Designing a minibinder against bacterial inorganic pyrophosphatase Ppa

The target is bacterial inorganic pyrophosphatase Ppa: MIEKSQKEFAVEKYQEADLNQTHRFFIGVPQRHPEDDKILILLTDPFSKHKEFYEFSIDSIGHLEEIGTIANEDGESAMQVRVWVKKGMTAIKAKPFIVK

The starting binder is: MRRPPTPEELEEIRREGAEEFERIKSLAPPTIYRELRDFLLERGGGSVSFIFKSDDLTYSLSITVSRVQ

The predicted pose of the binder on its target:
Amino acid sequence: MIEKSQKEFAVEKYQEADLNQTHRFFIGVPQRHPEDDKILILLTDPFSKHKEFYEFSIDSIGHLEEIGTIANEDGESAMQVRVWVKKGMTAIKAKPFIVK
Amino acid sequence: MRRPPTPEELEEIRREGAEEFERIKSLAPPTIYRELRDFLLERGGGSVSFIFKSDDLTYSLSITVSRVQ
């Protein structure tokens, strides 16, 4: 158990260090784009009525890993992921909402 | 490879962008998001923040398009 955990930790650190040279990560809750299945939506505020999010082309994503589940007081839950996006690719950050 | 735009080309690009932005402001809110996103993508990035009214509701729209660093 300890030996396996040390090997898994070492591999994970190596992969992260390698990715940090060529990628930057973003954290959020993934959703399918309703109109384009080649676009990933990454919610940074998943339980808000007017959600803040990123859009990434799937072609710009080098690696995706599940972090864990988050939940609100109402029992709604969502899986958080870490998305490793290739440096030099386009990031779109959006905050569309109804005010007043 | 590609040469940089001349001053005249830069001015025309800016003028065409301003005209397109004015057109986008007349659209319905979901269409405004898509058009502003595409507008920023065509121009290689940028940021816009826009507040408007439609059907007695006030909308806020903030979009940033940039390269991943």
């Amino acid at each position: 158990m300890i030996e396996k955990s040390q090997k898994e930790f070492a591999v994970e650190k190596y992969q992260e260090a390698d990715l940090n040279q060529t990628h930057r990560f973003f954290i959020g809750v993934p959703q399918r784009h309703p109109e384009d299945d080649k676009i990933l939506i990454l919610l940074t505020d998943p339980f808000s009525k007017h959600k803040e999010f990123y859009e990434f082309s799937i072609d710009s994503i080098g690696h995706l890993e599940e972090i864990g589940t988050i939940a609100n007081e109402d029992g709604e839950s969502a899986m958080q992921v870490r998305v490793w996006v290739k440096k030099g690719m386009t990031a779109i950050k959006a905050k569309p909402f109804i005010v007043k | 490879m590609r040469r940089p735009p001349t001053p005249e080309e830069l001015e025309e690009i800016r003028r065409e962008g301003a005209e397109e932005f004015e057109r986008i402001k007349s659209l319905a809110p979901p269409t405004i998001y898509r058009e502003l996103r595409d507008f920023l993508l065509e121009r290689g990035g940028g940021s816009v923040s826009f507040i408007f009214k439609s059907d007695d509701l006030t909308y806020s729209l903030s979009i940033t398009v940039s390269r991943v660093q």

All structures and outcomes here come from computation, and none from experiment.

1. The starting binder, our first baseline, has no reliable placement on the target, so its contacts are unknown. Is Y33L+S62D, in its third helix and second strand, likely to strengthen binding? No, the predicted effect is about neutral. The variant cannot be placed either, and the baseline stays.

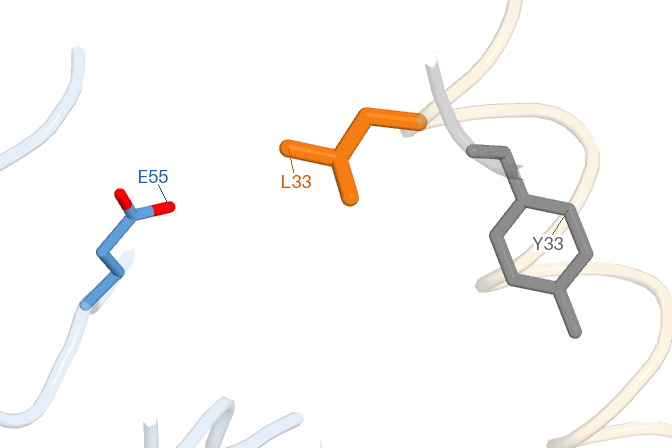
Y33L near target E55, with the old binder overlaid on the new pose, the old side chain gray, the new one orange and the target blue. Throughout, dashed lines are the polar contacts of just the one model drawn; the text goes by what most predictions agree on, which may be fewer bonds.

2. Had the binder carried P30K+K53E, in the third helix and first strand, would it hold the target more firmly? Yes, far more firmly, the prediction says. The binder now docks in a defined way, yet neither new residue keeps a steady contact with the target. The benefit may be indirect, through folding or charge, and cannot be assigned to either substitution alone. This variant becomes the baseline.

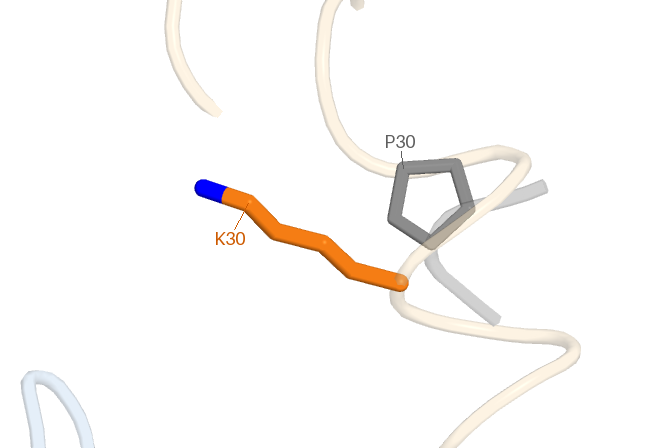
P30K, with no target residue near enough to be drawn.

3. In the second strand, binder I63 grazes target I92 and K93, while V65 rests against that same I92. If we introduce I63L+V65I, should we expect an improvement? No, expect a steep decline, with no dependable docking left. Both substitutions stay hydrophobic, which suggests that shape matters at one or both positions.

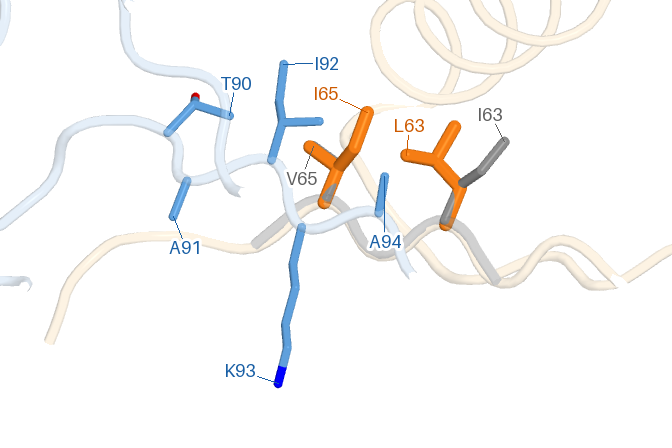
V65I and I63L beside target T90, A91, I92, K93 and A94.

4. Binder S66 pairs its backbone with target A91, and the terminal Q69 makes a backbone hydrogen bond to target R24. True or false: with S66E+Q69N, predicted binding falls below the baseline? True, and far below. E66 keeps the pairing and binder R67 gains contact with target G88, but N69 only brushes target R24 and K87. Farther off, binder F52 and S54 let go of target H50. Losses at both ends of the interface may explain the drop.

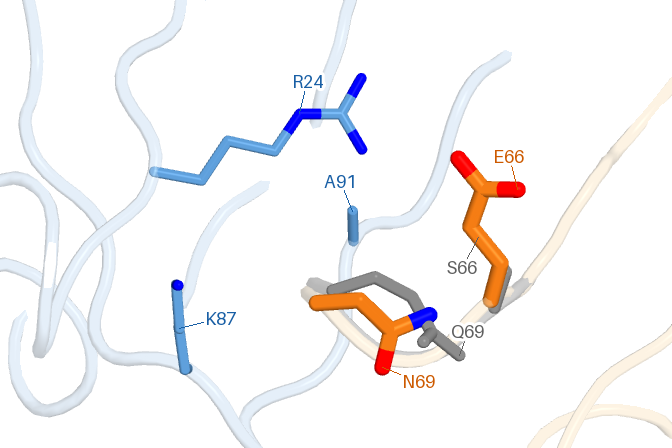
S66E and Q69N with target R24, K87 and A91.

5. Binder R37, in the third helix, forms a salt bridge with target E55 and leans on target I92. Binder F52, in the first strand, lies against target H50. Is R37H+F52S likely to strengthen binding? No, it is predicted to weaken it greatly. No trustworthy placement remains. Histidine is shorter than arginine and mostly uncharged, and serine lacks an aromatic ring, so either could remove an anchor.

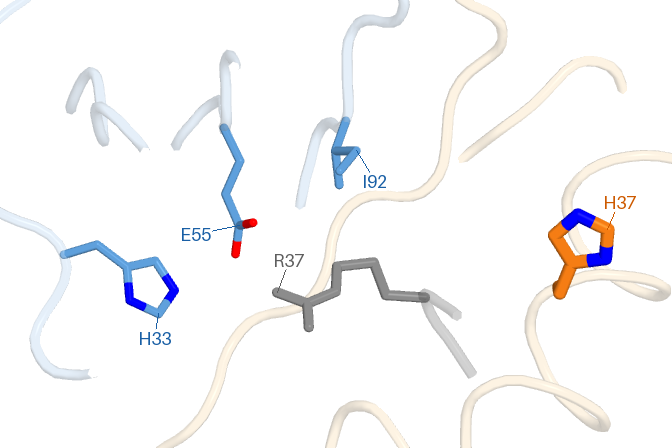
R37H, overlaid on the earlier design's pose, with target H33, E55 and I92.

6. Binder L27 sits in a loop without lasting target contact, and L57, in the second strand, just reaches target I98. Would L27E+L57D give a firmer hold? No, the computed hold is much weaker. E27 stays out of contact, D57 settles against target I98, and binder Y33 gains target A94, but F52 and S54 lose target H50. Charges in place of two leucines may unsettle the binder's own packing.

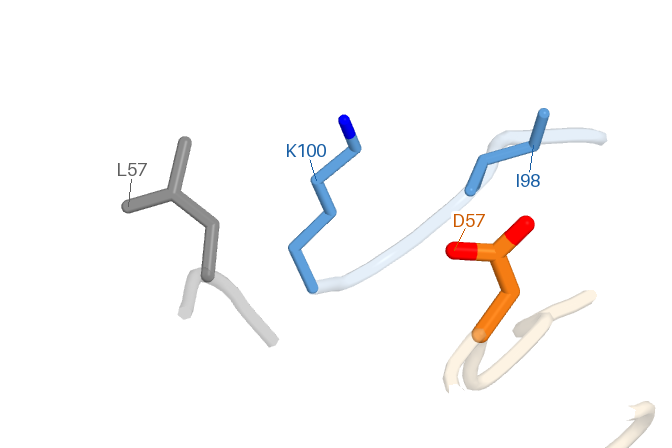
L57D near target I98 and K100, with the old binder overlaid on the new pose.

7. The binder's E35, in the third helix, has no regular partner on the target, while its S62 pairs backbones with target K95. Should we expect E35I+S62A to improve the binder? Yes, an improvement is expected. I35 still has no partner and A62 keeps the same pairing, so the contacts do not explain the gain. Both substitutions join P30K+K53E in the new baseline.

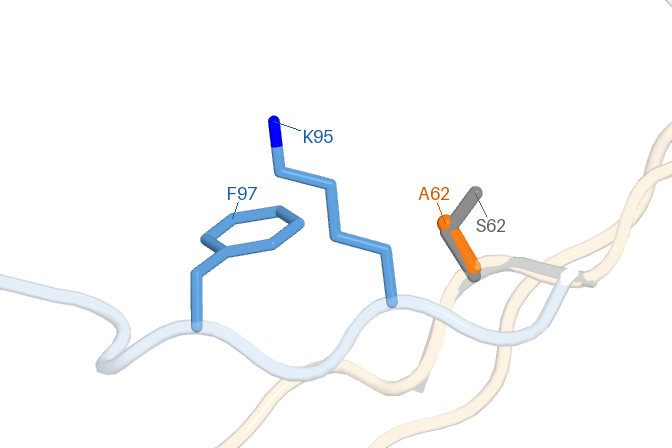
S62A beside target K95 and F97.

8. Near the end of the second strand, binder R67 skims target G88 and M89. Binder V68 bonds to the backbones of both and nestles among target R24, F26, V85, K87 and M89. True or false: R67F+V68G is predicted to bind less well than the baseline? True, much less well. The binder loses its defined position. Glycine would empty the pocket and loosen the strand, a plausible cause, though R67F may contribute.

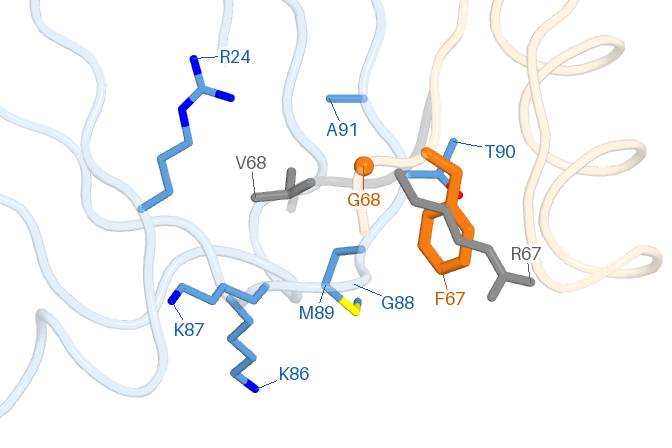
V68G and R67F with target R24 and the stretch from K86 to A91.

9. Binder F52 touches target H50, and L61, in the second strand, covers target A94, K95 and P96. Is F52M+L61M likely to strengthen binding? No, the prediction is for weaker binding. M52 makes no steady contact and M61 keeps only target A94. Binder S54 and D55 part from target H50 and K49, respectively. Binder S49 and I51 gain target F97, and I51 also target V99, but this apparently does not compensate. Flexible methionines may brace the strands less well.

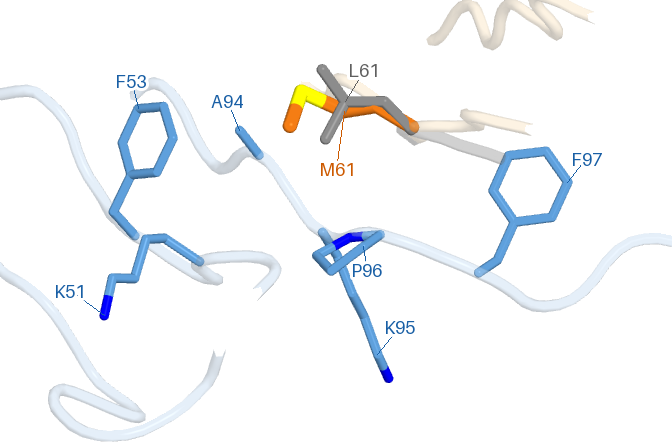
L61M among target K51, F53, A94, K95, P96 and F97.

10. Binder A62 pairs with the backbone of target K95, and Q69 now only brushes target R24 and K87. Had the binder carried A62P+Q69Y, would it grip more firmly? No, the modelled grip is far weaker. P62 retains a backbone bond to target K95 and presses on K95 and F97, while Y69 remains marginal. Binder Y59 gains target P96, but F52 and S54 lose target H50. Proline cannot donate a backbone hydrogen bond and may distort the strand.

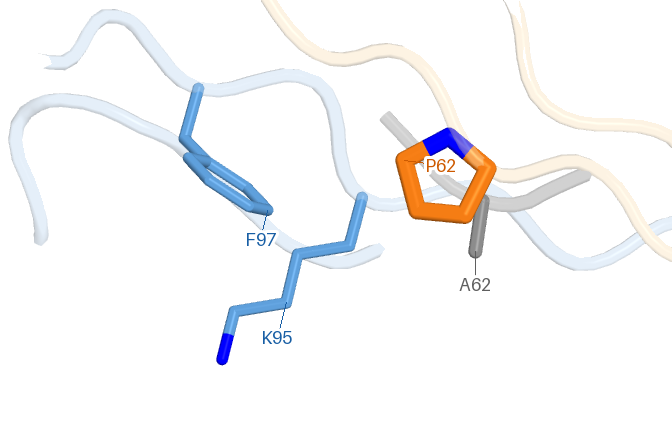
A62P beside target K95 and F97.

11. Binder F52 meets target H50, and V68 fills the pocket around target F26 and V85. If we introduce F52L+V68I, should the binder improve? No, expect a large decline. I68 keeps valine's contacts and adds target F56, T90 and A91. However, L52 and S54 lose target H50, and binder D55 loses its salt bridge to target K49. Those losses may outweigh the extra packing, or isoleucine may crowd the pocket.

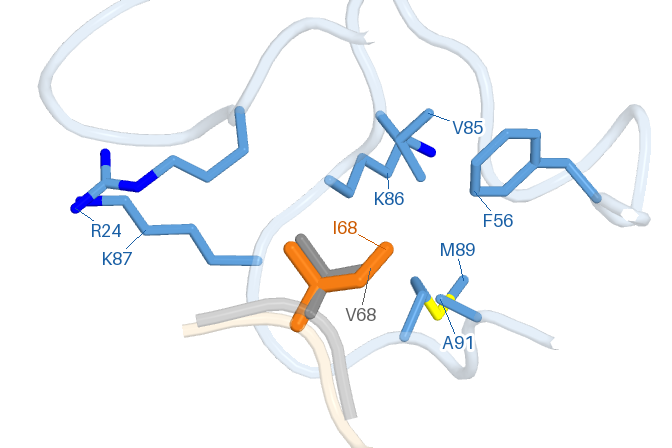
V68I among target R24, F56, V85, K86, K87, M89 and A91.

12. Binder R37 engages target E55 and I92, while S60, in the second strand, lies against target F97 and pairs with its backbone. True or false: R37E+S60I lowers predicted binding? True, sharply. The variant has no reliable docking. Glutamate probably turns attraction to target E55 into repulsion, although the bulkier I60 could also be responsible.

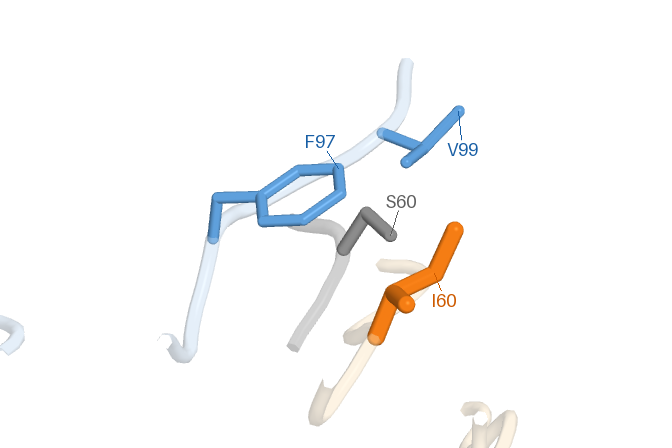
S60I beside target F97 and V99.

13. Binder L41, in the third helix, rests on target I92, and V68 occupies its pocket. Is L41K+V68N likely to strengthen binding? No, binding is predicted to be far weaker. The binder can no longer be placed with confidence. Both substitutions put polar groups where hydrophobic ones packed, and burying them is probably costly.

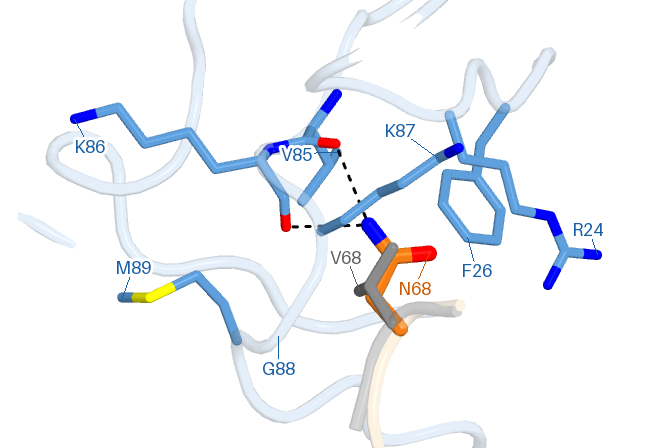
V68N with target R24, F26 and the stretch from V85 to M89.

14. Binder Y33, in the third helix, touches target F53 and E55 and hydrogen bonds to the latter, while binder S60 pairs with target F97. Would Y33R+S60V hold on more firmly? No, much less firmly in the prediction. R33 forms a salt bridge with target E55 but leaves F53, and V60 keeps serine's contacts. The binder shifts: R37 loses its bridge to target E55, L41 trades target I92 for T90, and F52 leaves target H50. The two arginines may be competing for one glutamate.

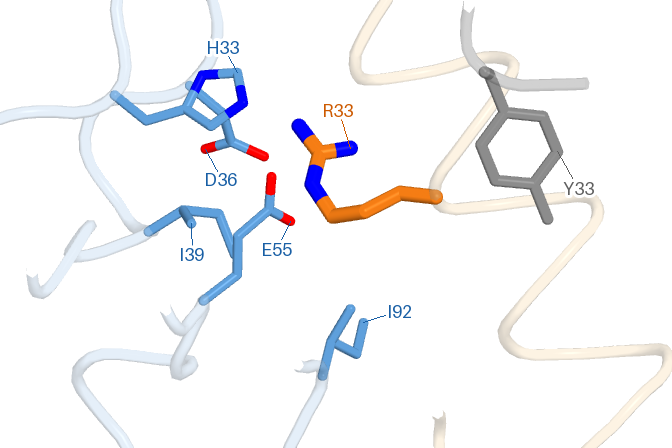
Y33R with target H33, D36, I39, E55 and I92, the old binder overlaid on the new pose.

15. Binder T58, in the second strand, packs against target V99 and pairs with its backbone, while Q69 grazes target R24 and K87. Should we expect T58I+Q69N to help? No, expect a large decline. Both new residues keep the old contacts and binder V68 gains target A91, yet F52 and S54 lose target H50. The local contacts offer no explanation. Q69N also appears in variant 4, but is never tested alone.

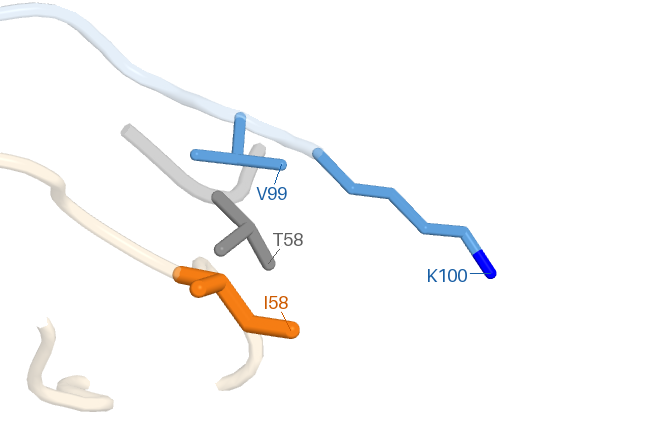
T58I beside target V99 and K100.

16. Binder R34, in the third helix, forms a salt bridge with the target's E35, and binder I63 lightly touches target K93. True or false: with R34Q+I63F, predicted binding falls short of the baseline? True, by a wide margin. No dependable placement survives. Glutamine lacks the charge for the bridge, and phenylalanine may be too bulky for its site, so either could account for the loss.

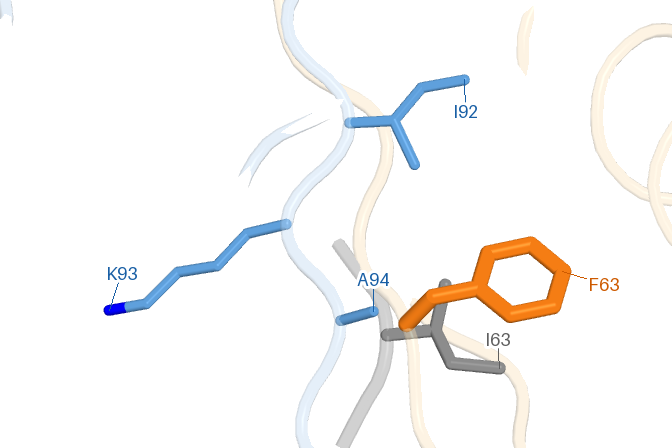
I63F beside target I92, K93 and A94.

The best design is variant 7, which carries P30K+E35I+K53E+S62A and is predicted to bind far better than the start: MRRPPTPEELEEIRREGAEEFERIKSLAPKTIYRILRDFLLERGGGSVSFIFESDDLTYSLAITVSRVQ

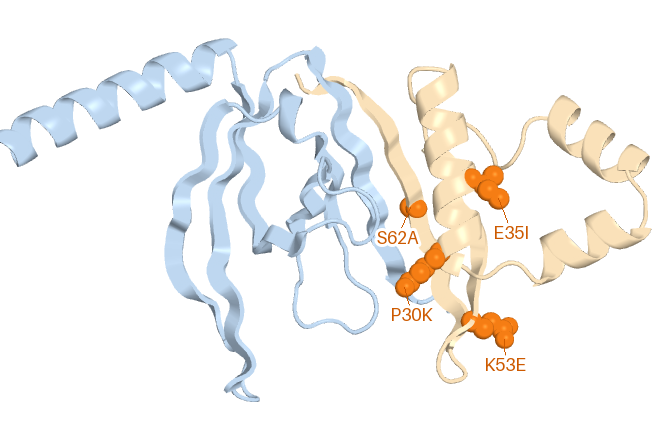
The final complex, with the target pale blue, the binder pale orange and side chains that differ from the start as orange spheres.

What does this target want from a binder? The predictions favor a strand that pairs with the target's backbone from G88 to V99, through binder positions 58, 60, 62, 64, 66 and 68. Along it they favor hydrophobic side chains of particular shapes: L61 over target A94 to P96, V65 on target I92, and V68 in the pocket by target F26 and V85.

From the binder's helix, they favor aromatic Y33 against target F53 and E55, positive R34 and R37 opposite target E35 and E55, and hydrophobic L41 on target I92. They also favor aromatic F52 and Y59 and small, polar S54 around target H50, with acidic D55 facing target K49. Every declining variant that still docks loses the contact between binder F52 and target H50.

The predictions argue against removing those arginines, placing proline or glycine in the pairing strand, or making the hydrophobic anchors polar, and even conservative swaps at the interface fare poorly. Because the substitutions come in pairs, these preferences are inferences. The gains arrive with substitutions that make no new steady contact themselves, so positions outside the interface deserve attention too.